# Nanobody substitutions against a PTS EIIA domain

The target is a PTS EIIA type-1 domain-containing protein from Oscillospiraceae, and the binder is a 117-residue nanobody. All structures and outcomes here are computed, not measured.

Target sequence: MNEKSNQLLSPLSGTVVPLEQVSDPVFSTNILGRGFAIKPESGKLCSPAECIVESISDTKHAYVLKTKQGLEMLIHVGLETVYLKGKPFNCAVKSGDKVKAGDLICEIDLDMIKEAGADTIVPITFPKIPGDSKIEINYGKVKTGDEVMYIEEKKKLPDFKILKKLGIK

Starting nanobody: EVQLVESGGGLVQPGGSLRLSCVGSGRTSYIIAWGWYRQAPGQEPEFLARIDFLGRTKYADSVKGRFTISRDLAKSTVYLQMDYLKPEDTAVYYCNAETPLERRPAWGQGTQVTVSS

Predicted structure:
């Protein structure tokens, strides 16, 4: 039960690669957090979990999603695709929407991105995951909906109820 | 998303120094570069300085050697140290912040700097 909240499904079909393979140092140096990238083979971007859509870029190339547990992620479609002015992207959601795992977020015209000379790779980063949290990523070929990432929860604070029973009262 | 507030402006004598601050709030985790610009009345905005996420800096020739951009990432704050100020440095000074989420940077409201005897 509790392990479901720490699992993310692949938002795309394609190949999961290490974030360090992304040519743009904004992603490969982890300034926007740890994560992974997907070399997409299809243009149907789906939610990796039950989320609220926190933010959508003006040009629909980037999405900030937040799970019920507070896990925040950035999904960035392609590299330098902000300059395509939204043309490849048919967005199916609005800021504030609640989405379930597998719900469609955006239809991406991958050929239009390639024809413009831009990289279609999709970095997925987690800017607020503490550096000491363990992340497990399933690299390699995936289909949308396959398990792709697991995040180990941090240690909880001691239970103060137990401390009370030891003699505070 | 990102809100920026400049401070530290004011009246200063020629040859003096001033340090501007720009504090970010909101989605500051997504900021990949900070910049400073100024605009005098009736003039076009002028680029002054930029610092990116790797700490690489760029300066306009008009201020190189006199102005220094720096940042404190833990405080989501960027600074502009301005030395050897001249009357022609009189302007409203704006900071901005760039994110990969938006084509256009977020801008602050500005702080007035007046260099006068």
């Amino acid at each position: 039960m509790n392990e479901k909240s720490n699992q993310l499904l692949s938002p795309l079909s394609g190949t999961v690669v290490p974030l360090e393979q992304v040519s743009d140092p904004v992603f490969s140096t982890n300034i926007l957090g740890r994560g992974f990238a997907i070399k997409p083979e299809s243009g149907k971007l789906c939610s990796p979990a039950e989320c609220i859509v926190e933010s959508i870029s003006d040009t629909k190339h980037a999405y900030v999603l937040k799970t019920k547990q507070g896990l925040e992620m950035l999904i960035h479609v392609g590299l330098e695709t902000v300059y395509l002015k939204g043309k490849p992207f048919n967005c199916a959601v609005k800021s504030g929407d609640k989405v379930k795992a597998g719900d469609l977020i955006c239809e991406i015209d991958l050929d239009m991105i390639k024809e413009a000379g831009a990289d279609t790779i999709v970095p997925i980063t987690f800017p607020k995951i503490p550096g000491d949290s363990k992340i497990e990523i399933n690299y390699g070929k995936v289909k949308t909906g396959d398990e792709v990432m697991y995040i180990e929860e941090k240690k909880k604070l001691p239970d103060f109820k137990i401390l009370k029973k030891l003699g505070i009262k | 998303e990102v809100q920026l507030v400049e401070s530290g402006g004011g009246l200063v004598q020629p040859g003096g120094s001033l340090r501007l601050s720009c504090v970010g709030s909101g989605r500051t985790s997504y900021i990949i570069a900070w910049g400073w610009y100024r605009q005098a009345p009736g003039q076009e905005p002028e680029f002054l300085a930029r610092i990116d996420f790797l700490g690489r800096t760029k300066y306009a020739d008009s201020v190189k050697g006199r102005f220094t951009i720096s940042r404190d990432l833990a405080k989501s704050t960027v600074y502009l140290q301005m030395d050897y100020l001249k009357p022609e440095d009189t302007a409203v000074y704006y900071c901005n912040a760039e994110t990969p989420l938006e084509r256009r940077p977020a801008w602050g409201q500005g702080t007035q700097v007046t260099v006068s005897s």

Numbering is sequential along each chain rather than by an antibody scheme. The target's site combines a helical segment (Pro25, Val26, Phe27), strands (Glu54 to Ile56, Val64, Glu72, Leu74) and loops (Ile31, Leu32, Ser57, His61, Pro127, Lys128), offering hydrophobic surface alongside charged groups.

## 1. S29A

As a variant of the starting design, S29A is predicted to be an about equally effective binder. Ser29 in CDR1 only grazes target Ile31, Leu32, Pro127 and Lys128, and alanine keeps similarly faint contact, except with Lys128. The hydroxyl appears to add little, and the starting design stays.

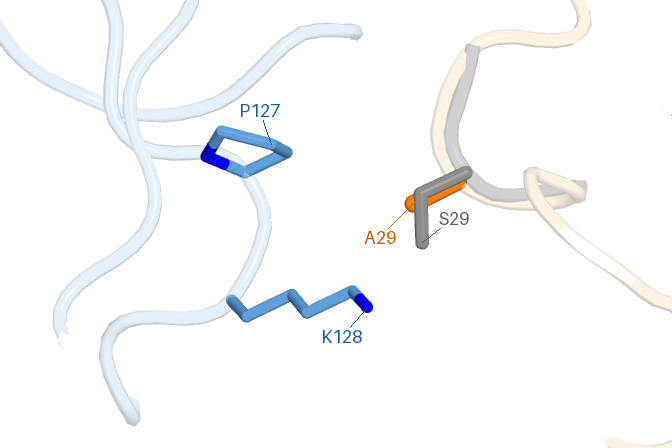
S29A near target Pro127 and Lys128, with the old side chain gray, the new one orange and target residues blue. Dashes in these pictures mark polar contacts in a single prediction; the text goes by what most predictions agree on, which may be fewer bonds.

## 2. R27D+L101A+R104Y

According to the structural model, R27D+L101A+R104Y decreases binding. Arg27 in CDR1 forms salt bridges with target Glu54 and Glu72 and a hydrogen bond to the Glu54 backbone. In CDR3, Leu101 packs against target Val64, while Arg104 has no steady partner. The mutant cannot be placed confidently, so the cause is unresolved, and it is dropped.

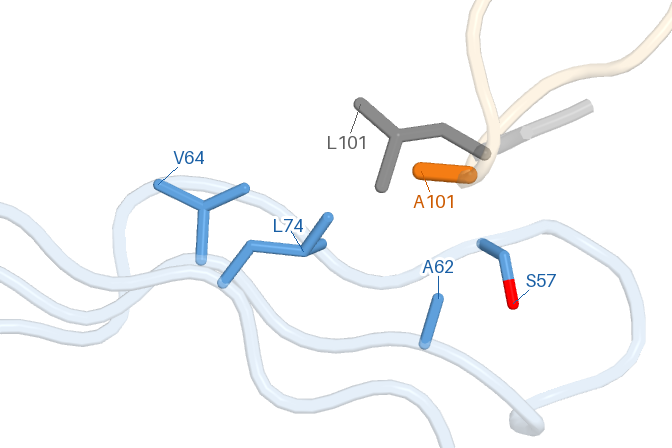
L101A beside target Ser57, Ala62, Val64 and Leu74.

## 3. R27D+P100V+R103L+R104Y

In the presence of R27D+P100V+R103L+R104Y, predicted binding appears enhanced. Asp27 trades the arginine's salt bridges for a hydrogen bond to target Ser55. In CDR3, Val100 keeps the proline's packing on target Leu32 and backbone hydrogen bond to His61. Arg103 lay against target Val82, near the like-charged Lys85; leucine removes that charge and packs on Val82 and Tyr83. Tyr104 makes no steady contact, and binder Ser29 settles against target Pro127.

Replacing repulsion with hydrophobic contact plausibly helps, but no substitution is isolated. R27D and R104Y also occur in mutant 2, so they alone do not decide the outcome. This becomes the best design so far.

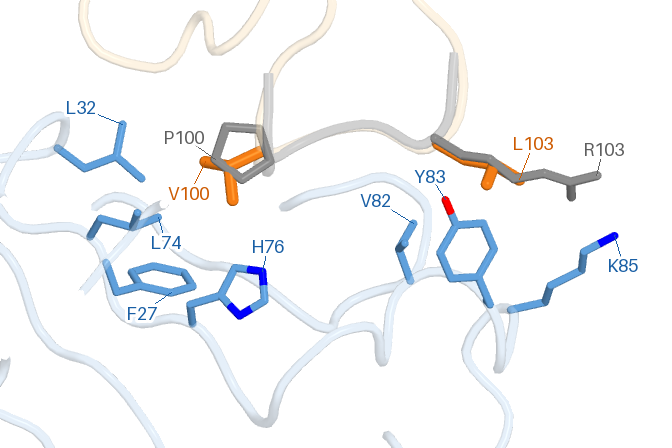
P100V and R103L with target Phe27, Leu32, Val82, Tyr83 and Lys85.

## 4. I32G

Due to I32G, the modelled interaction is severely undermined. Ile32 in CDR1 packs against target Val26, and the glycine mutant has no reliable pose. Removing the side chain may cost both hydrophobic contact and support for the loop. Isoleucine stays.

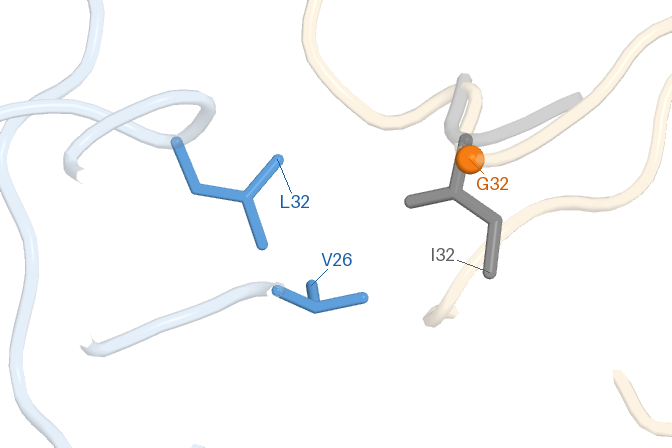
I32G near target Val26 and Leu32.

## 5. D27E+Y30D+F53Y+E102D

D27E+Y30D+F53Y+E102D against the best design so far gives a large predicted advantage to the existing design. Tyr30 in CDR1 packs on target Val64, Leu74 and Pro127 and hydrogen-bonds to Glu72. Phe53 in CDR2 covers target Pro25, Val26 and Ile31. Binder Asp27 bonds to target Ser55, and binder Glu102 brushes Val82.

The mutant's placement is uncertain, and it is discarded. Putting aspartate at position 30, beside an acid and hydrophobic residues, is a likely liability, although the other substitutions may contribute.

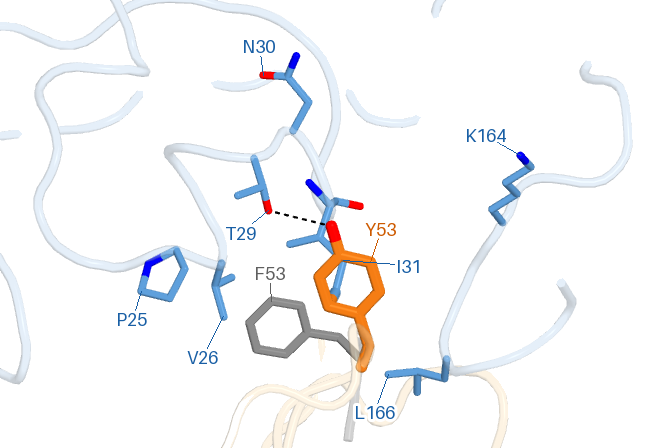
F53Y with target Pro25, Val26 and Ile31.

## 6. D27K+Y30L+V100T

The D27K+Y30L+V100T change seems to hurt predicted binding badly. Lysine reverses the charge at binder position 27, leucine lacks Tyr30's hydroxyl for target Glu72, and threonine adds polarity where Val100 meets target Leu32. With no dependable pose, these effects cannot be separated. None is kept.

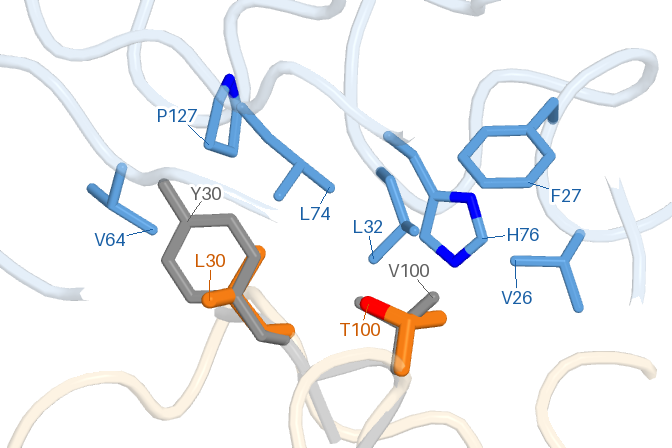
V100T and Y30L among target Leu32, Val64, Leu74 and Pro127.

## 7. S29A

As a variant of the best design so far, S29A is expected to bind about equally well. Ser29 now packs on target Pro127, whereas alanine only skims Leu32, Pro127 and Lys128. That packing seems dispensable, but serine stays.

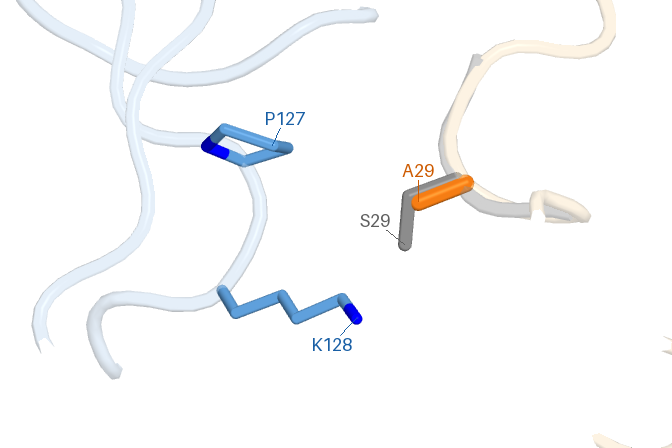
S29A beside target Pro127 and Lys128.

## 8. Y30R

According to the structural model, Y30R sharply decreases binding. Arginine could in principle pair with target Glu72, yet no credible pose emerges. A flexible, charged chain probably cannot replace the tyrosine ring against target Val64, Leu74 and Pro127. Tyr30 is retained.

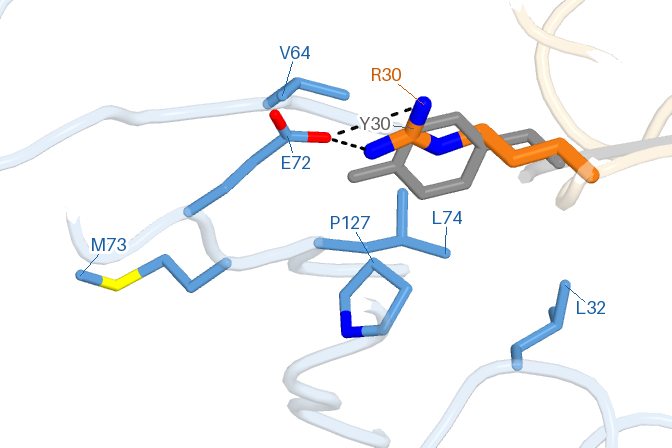
Y30R with target Val64, Glu72, Leu74 and Pro127.

## 9. E102Y

In the presence of E102Y, modelled binding appears unaffected. Glu102 in CDR3 has only fleeting contact with target Val82, while tyrosine rests against Asp58. The new contact brings no clear benefit and is not carried forward.

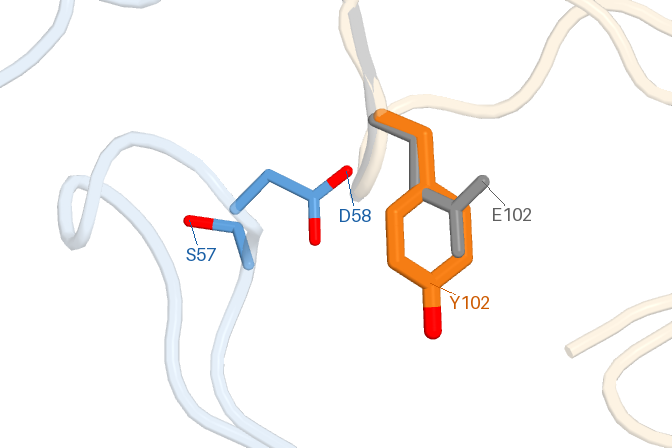
E102Y near target Ser57 and Asp58.

## 10. P105G

Due to P105G, the predicted interaction is reinforced. Neither residue at this CDR3 position contacts the target steadily, so the effect is presumably indirect, with glycine freeing the backbone to adjust.

Binder Asp27 gains a salt bridge with target Lys128, though it also nears the like-charged Glu72. Binder Val100 gains packing on target Leu74 but loses its backbone hydrogen bond to His61, and binder Ser29 leaves Pro127. The mutant becomes the best design so far.

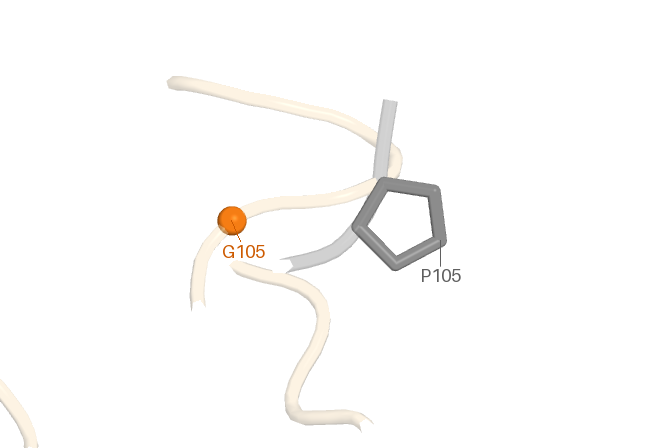
P105G, with no target residue close enough to be drawn.

## 11. D27S+F53I+L101R+E102D

Between D27S+F53I+L101R+E102D and the best design so far, the prediction strongly favors the existing design. Serine cannot form Asp27's salt bridge with target Lys128, and isoleucine removes the Phe53 ring from target Pro25, Val26 and Ile31. Arginine adds charge where Leu101 packs on target Ser57, Ala62 and Val64. Aspartate shortens Glu102, which now lies against target Ser57 and Asp58 and bonds to the Asp58 backbone despite their like charges.

Any of these could matter, since the mutant has no trustworthy pose. It is set aside.

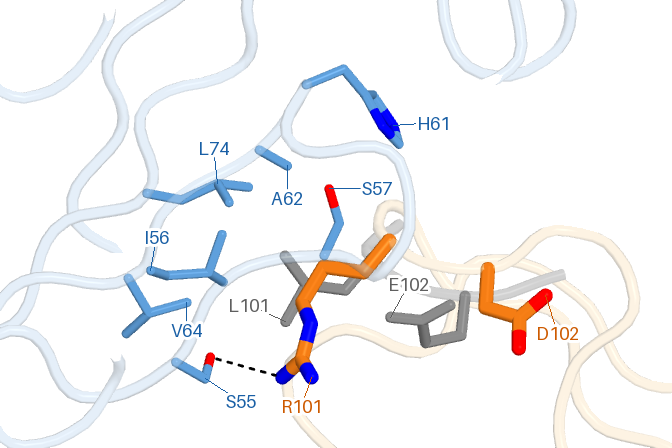
L101R and E102D with target Ser57, His61, Ala62 and Val64.

## 12. T99S+L101A+E102G

The T99S+L101A+E102G change in CDR3 seems to help predicted binding. Position 99 has no steady contact before or after. Ala101 packs on target His61 in place of leucine's Ser57, Ala62 and Val64. Gly102 gives up the glutamate's contacts, along with its charge next to target Asp58.

The pose shifts. Binder Leu103 moves from target Val82 and Tyr83 to Ser55 and Ser57, binder Val100 loses contact with Phe27, and binder Ser29 returns to Pro127. Smaller side chains and less repulsion may let the loop reseat, but the credit belongs to the set, particularly as L101A also occurs in the lower-ranked mutant 2. This is now the best design so far.

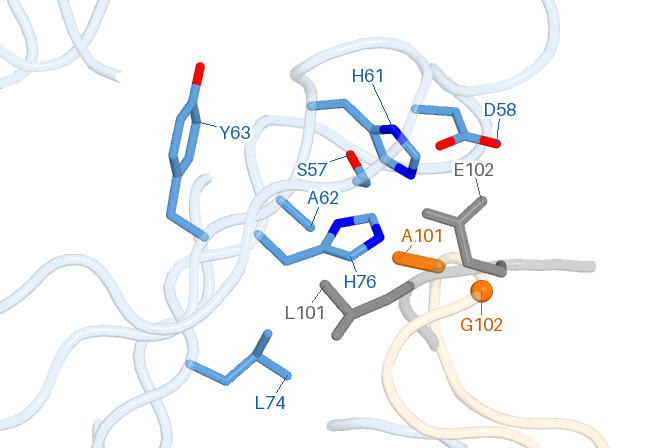
L101A and E102G near target Ser57, Asp58, His61 and Ala62.

## 13. G26R

As a variant of the best design so far, G26R is predicted to be a comparable binder. Neither glycine nor arginine at this CDR1 position engages the target steadily, which may explain the tolerance. Glycine stays.

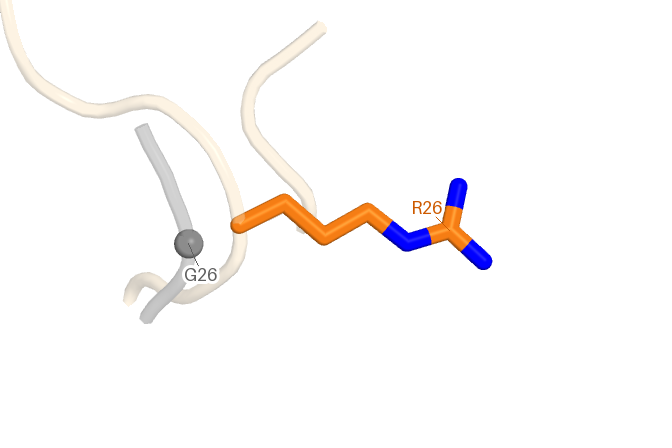
G26R, with no target residue near enough to show.

## 14. R56N

According to the structural model, R56N leaves binding essentially unaffected. This CDR2 position has no steady target partner with either side chain. Binder Ser29 loses its packing on target Pro127, again at little apparent cost. The substitution is not adopted.

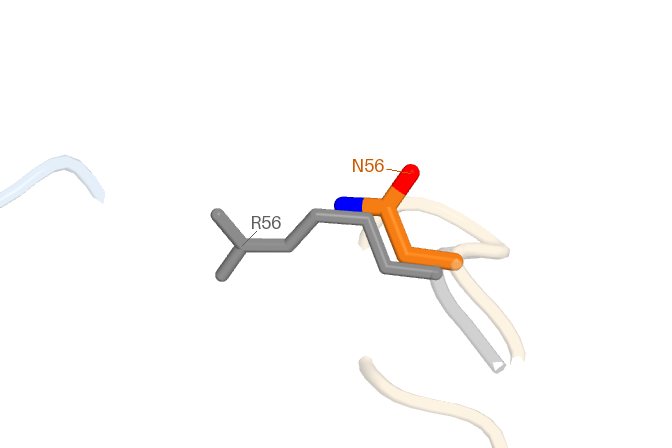
R56N, with no target residue within drawing range.

## 15. Y30S

In the presence of Y30S, predicted binding appears greatly diminished. Tyr30 packs on target Val64, Glu72, Leu74 and Pro127 and hydrogen-bonds to Glu72, while the serine mutant cannot be positioned reliably. Serine keeps a hydroxyl but probably lacks the reach and bulk to fill this site. Tyrosine stays.

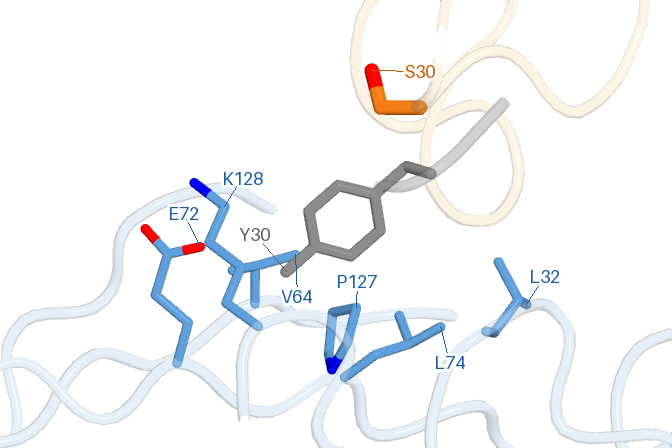
Y30S with target Val64, Glu72, Leu74 and Pro127.

## 16. D27L+T28Q+Y30F+A101Y

Due to D27L+T28Q+Y30F+A101Y, the modelled interaction is heavily undermined. Leucine removes the charge that pairs Asp27 with target Lys128, and phenylalanine keeps the Tyr30 ring without its hydroxyl for Glu72. Tyrosine adds bulk where Ala101 meets target His61, while binder Thr28 has no steady contact to lose. The pose is uncertain, and the combination cannot show whether the hydroxyl itself is required. The mutant is dropped.

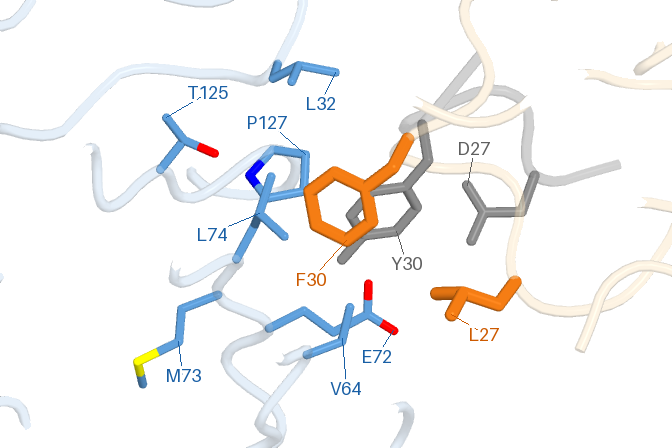
Y30F and D27L near target Val64, Glu72, Leu74 and Pro127.

## The resulting design and what the target favors

The best design overall is mutant 12, which carries R27D+T99S+P100V+L101A+E102G+R103L+R104Y+P105G. It is predicted to bind far better than the start, with a confidently modelled interface.

Final sequence: EVQLVESGGGLVQPGGSLRLSCVGSGDTSYIIAWGWYRQAPGQEPEFLARIDFLGRTKYADSVKGRFTISRDLAKSTVYLQMDYLKPEDTAVYYCNAESVAGLYGAWGQGTQVTVSS

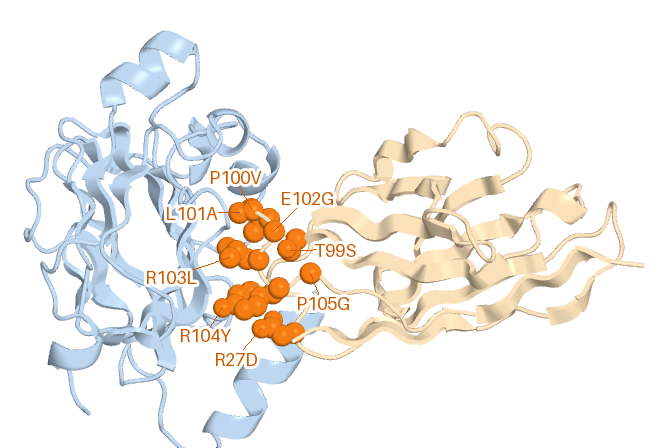
The final complex, with the target pale blue, the binder pale orange and side chains that differ from the start as orange spheres.

The predictions most clearly favor tyrosine at binder position 30, with its ring against target Val64, Leu74 and Pro127 and its hydroxyl on Glu72. Every mutant replacing it fares far worse, although only arginine and serine are tested alone. Binder Ile32 is also worth keeping, even though it is not among the final contacts. Binder Phe53 and Leu54 supply hydrophobic cover around target Pro25, and binder Asp27 pairs with Lys128, but none of these is tested in isolation.

In CDR3, the predictions favor uncharged side chains: Val100 on target Leu32, a small Ala101 on His61, Leu103 along Ser55 to Ser57, and Tyr104 on Ser55 and Val64. Glycine is favored at binder position 105 and, as part of a set, at 102. The substitutions tried at binder positions 26, 29 and 56 make little difference. The changes to avoid are charged or small residues at position 30 and glycine at 32, and, more tentatively, like charges facing each other across the CDR3 interface.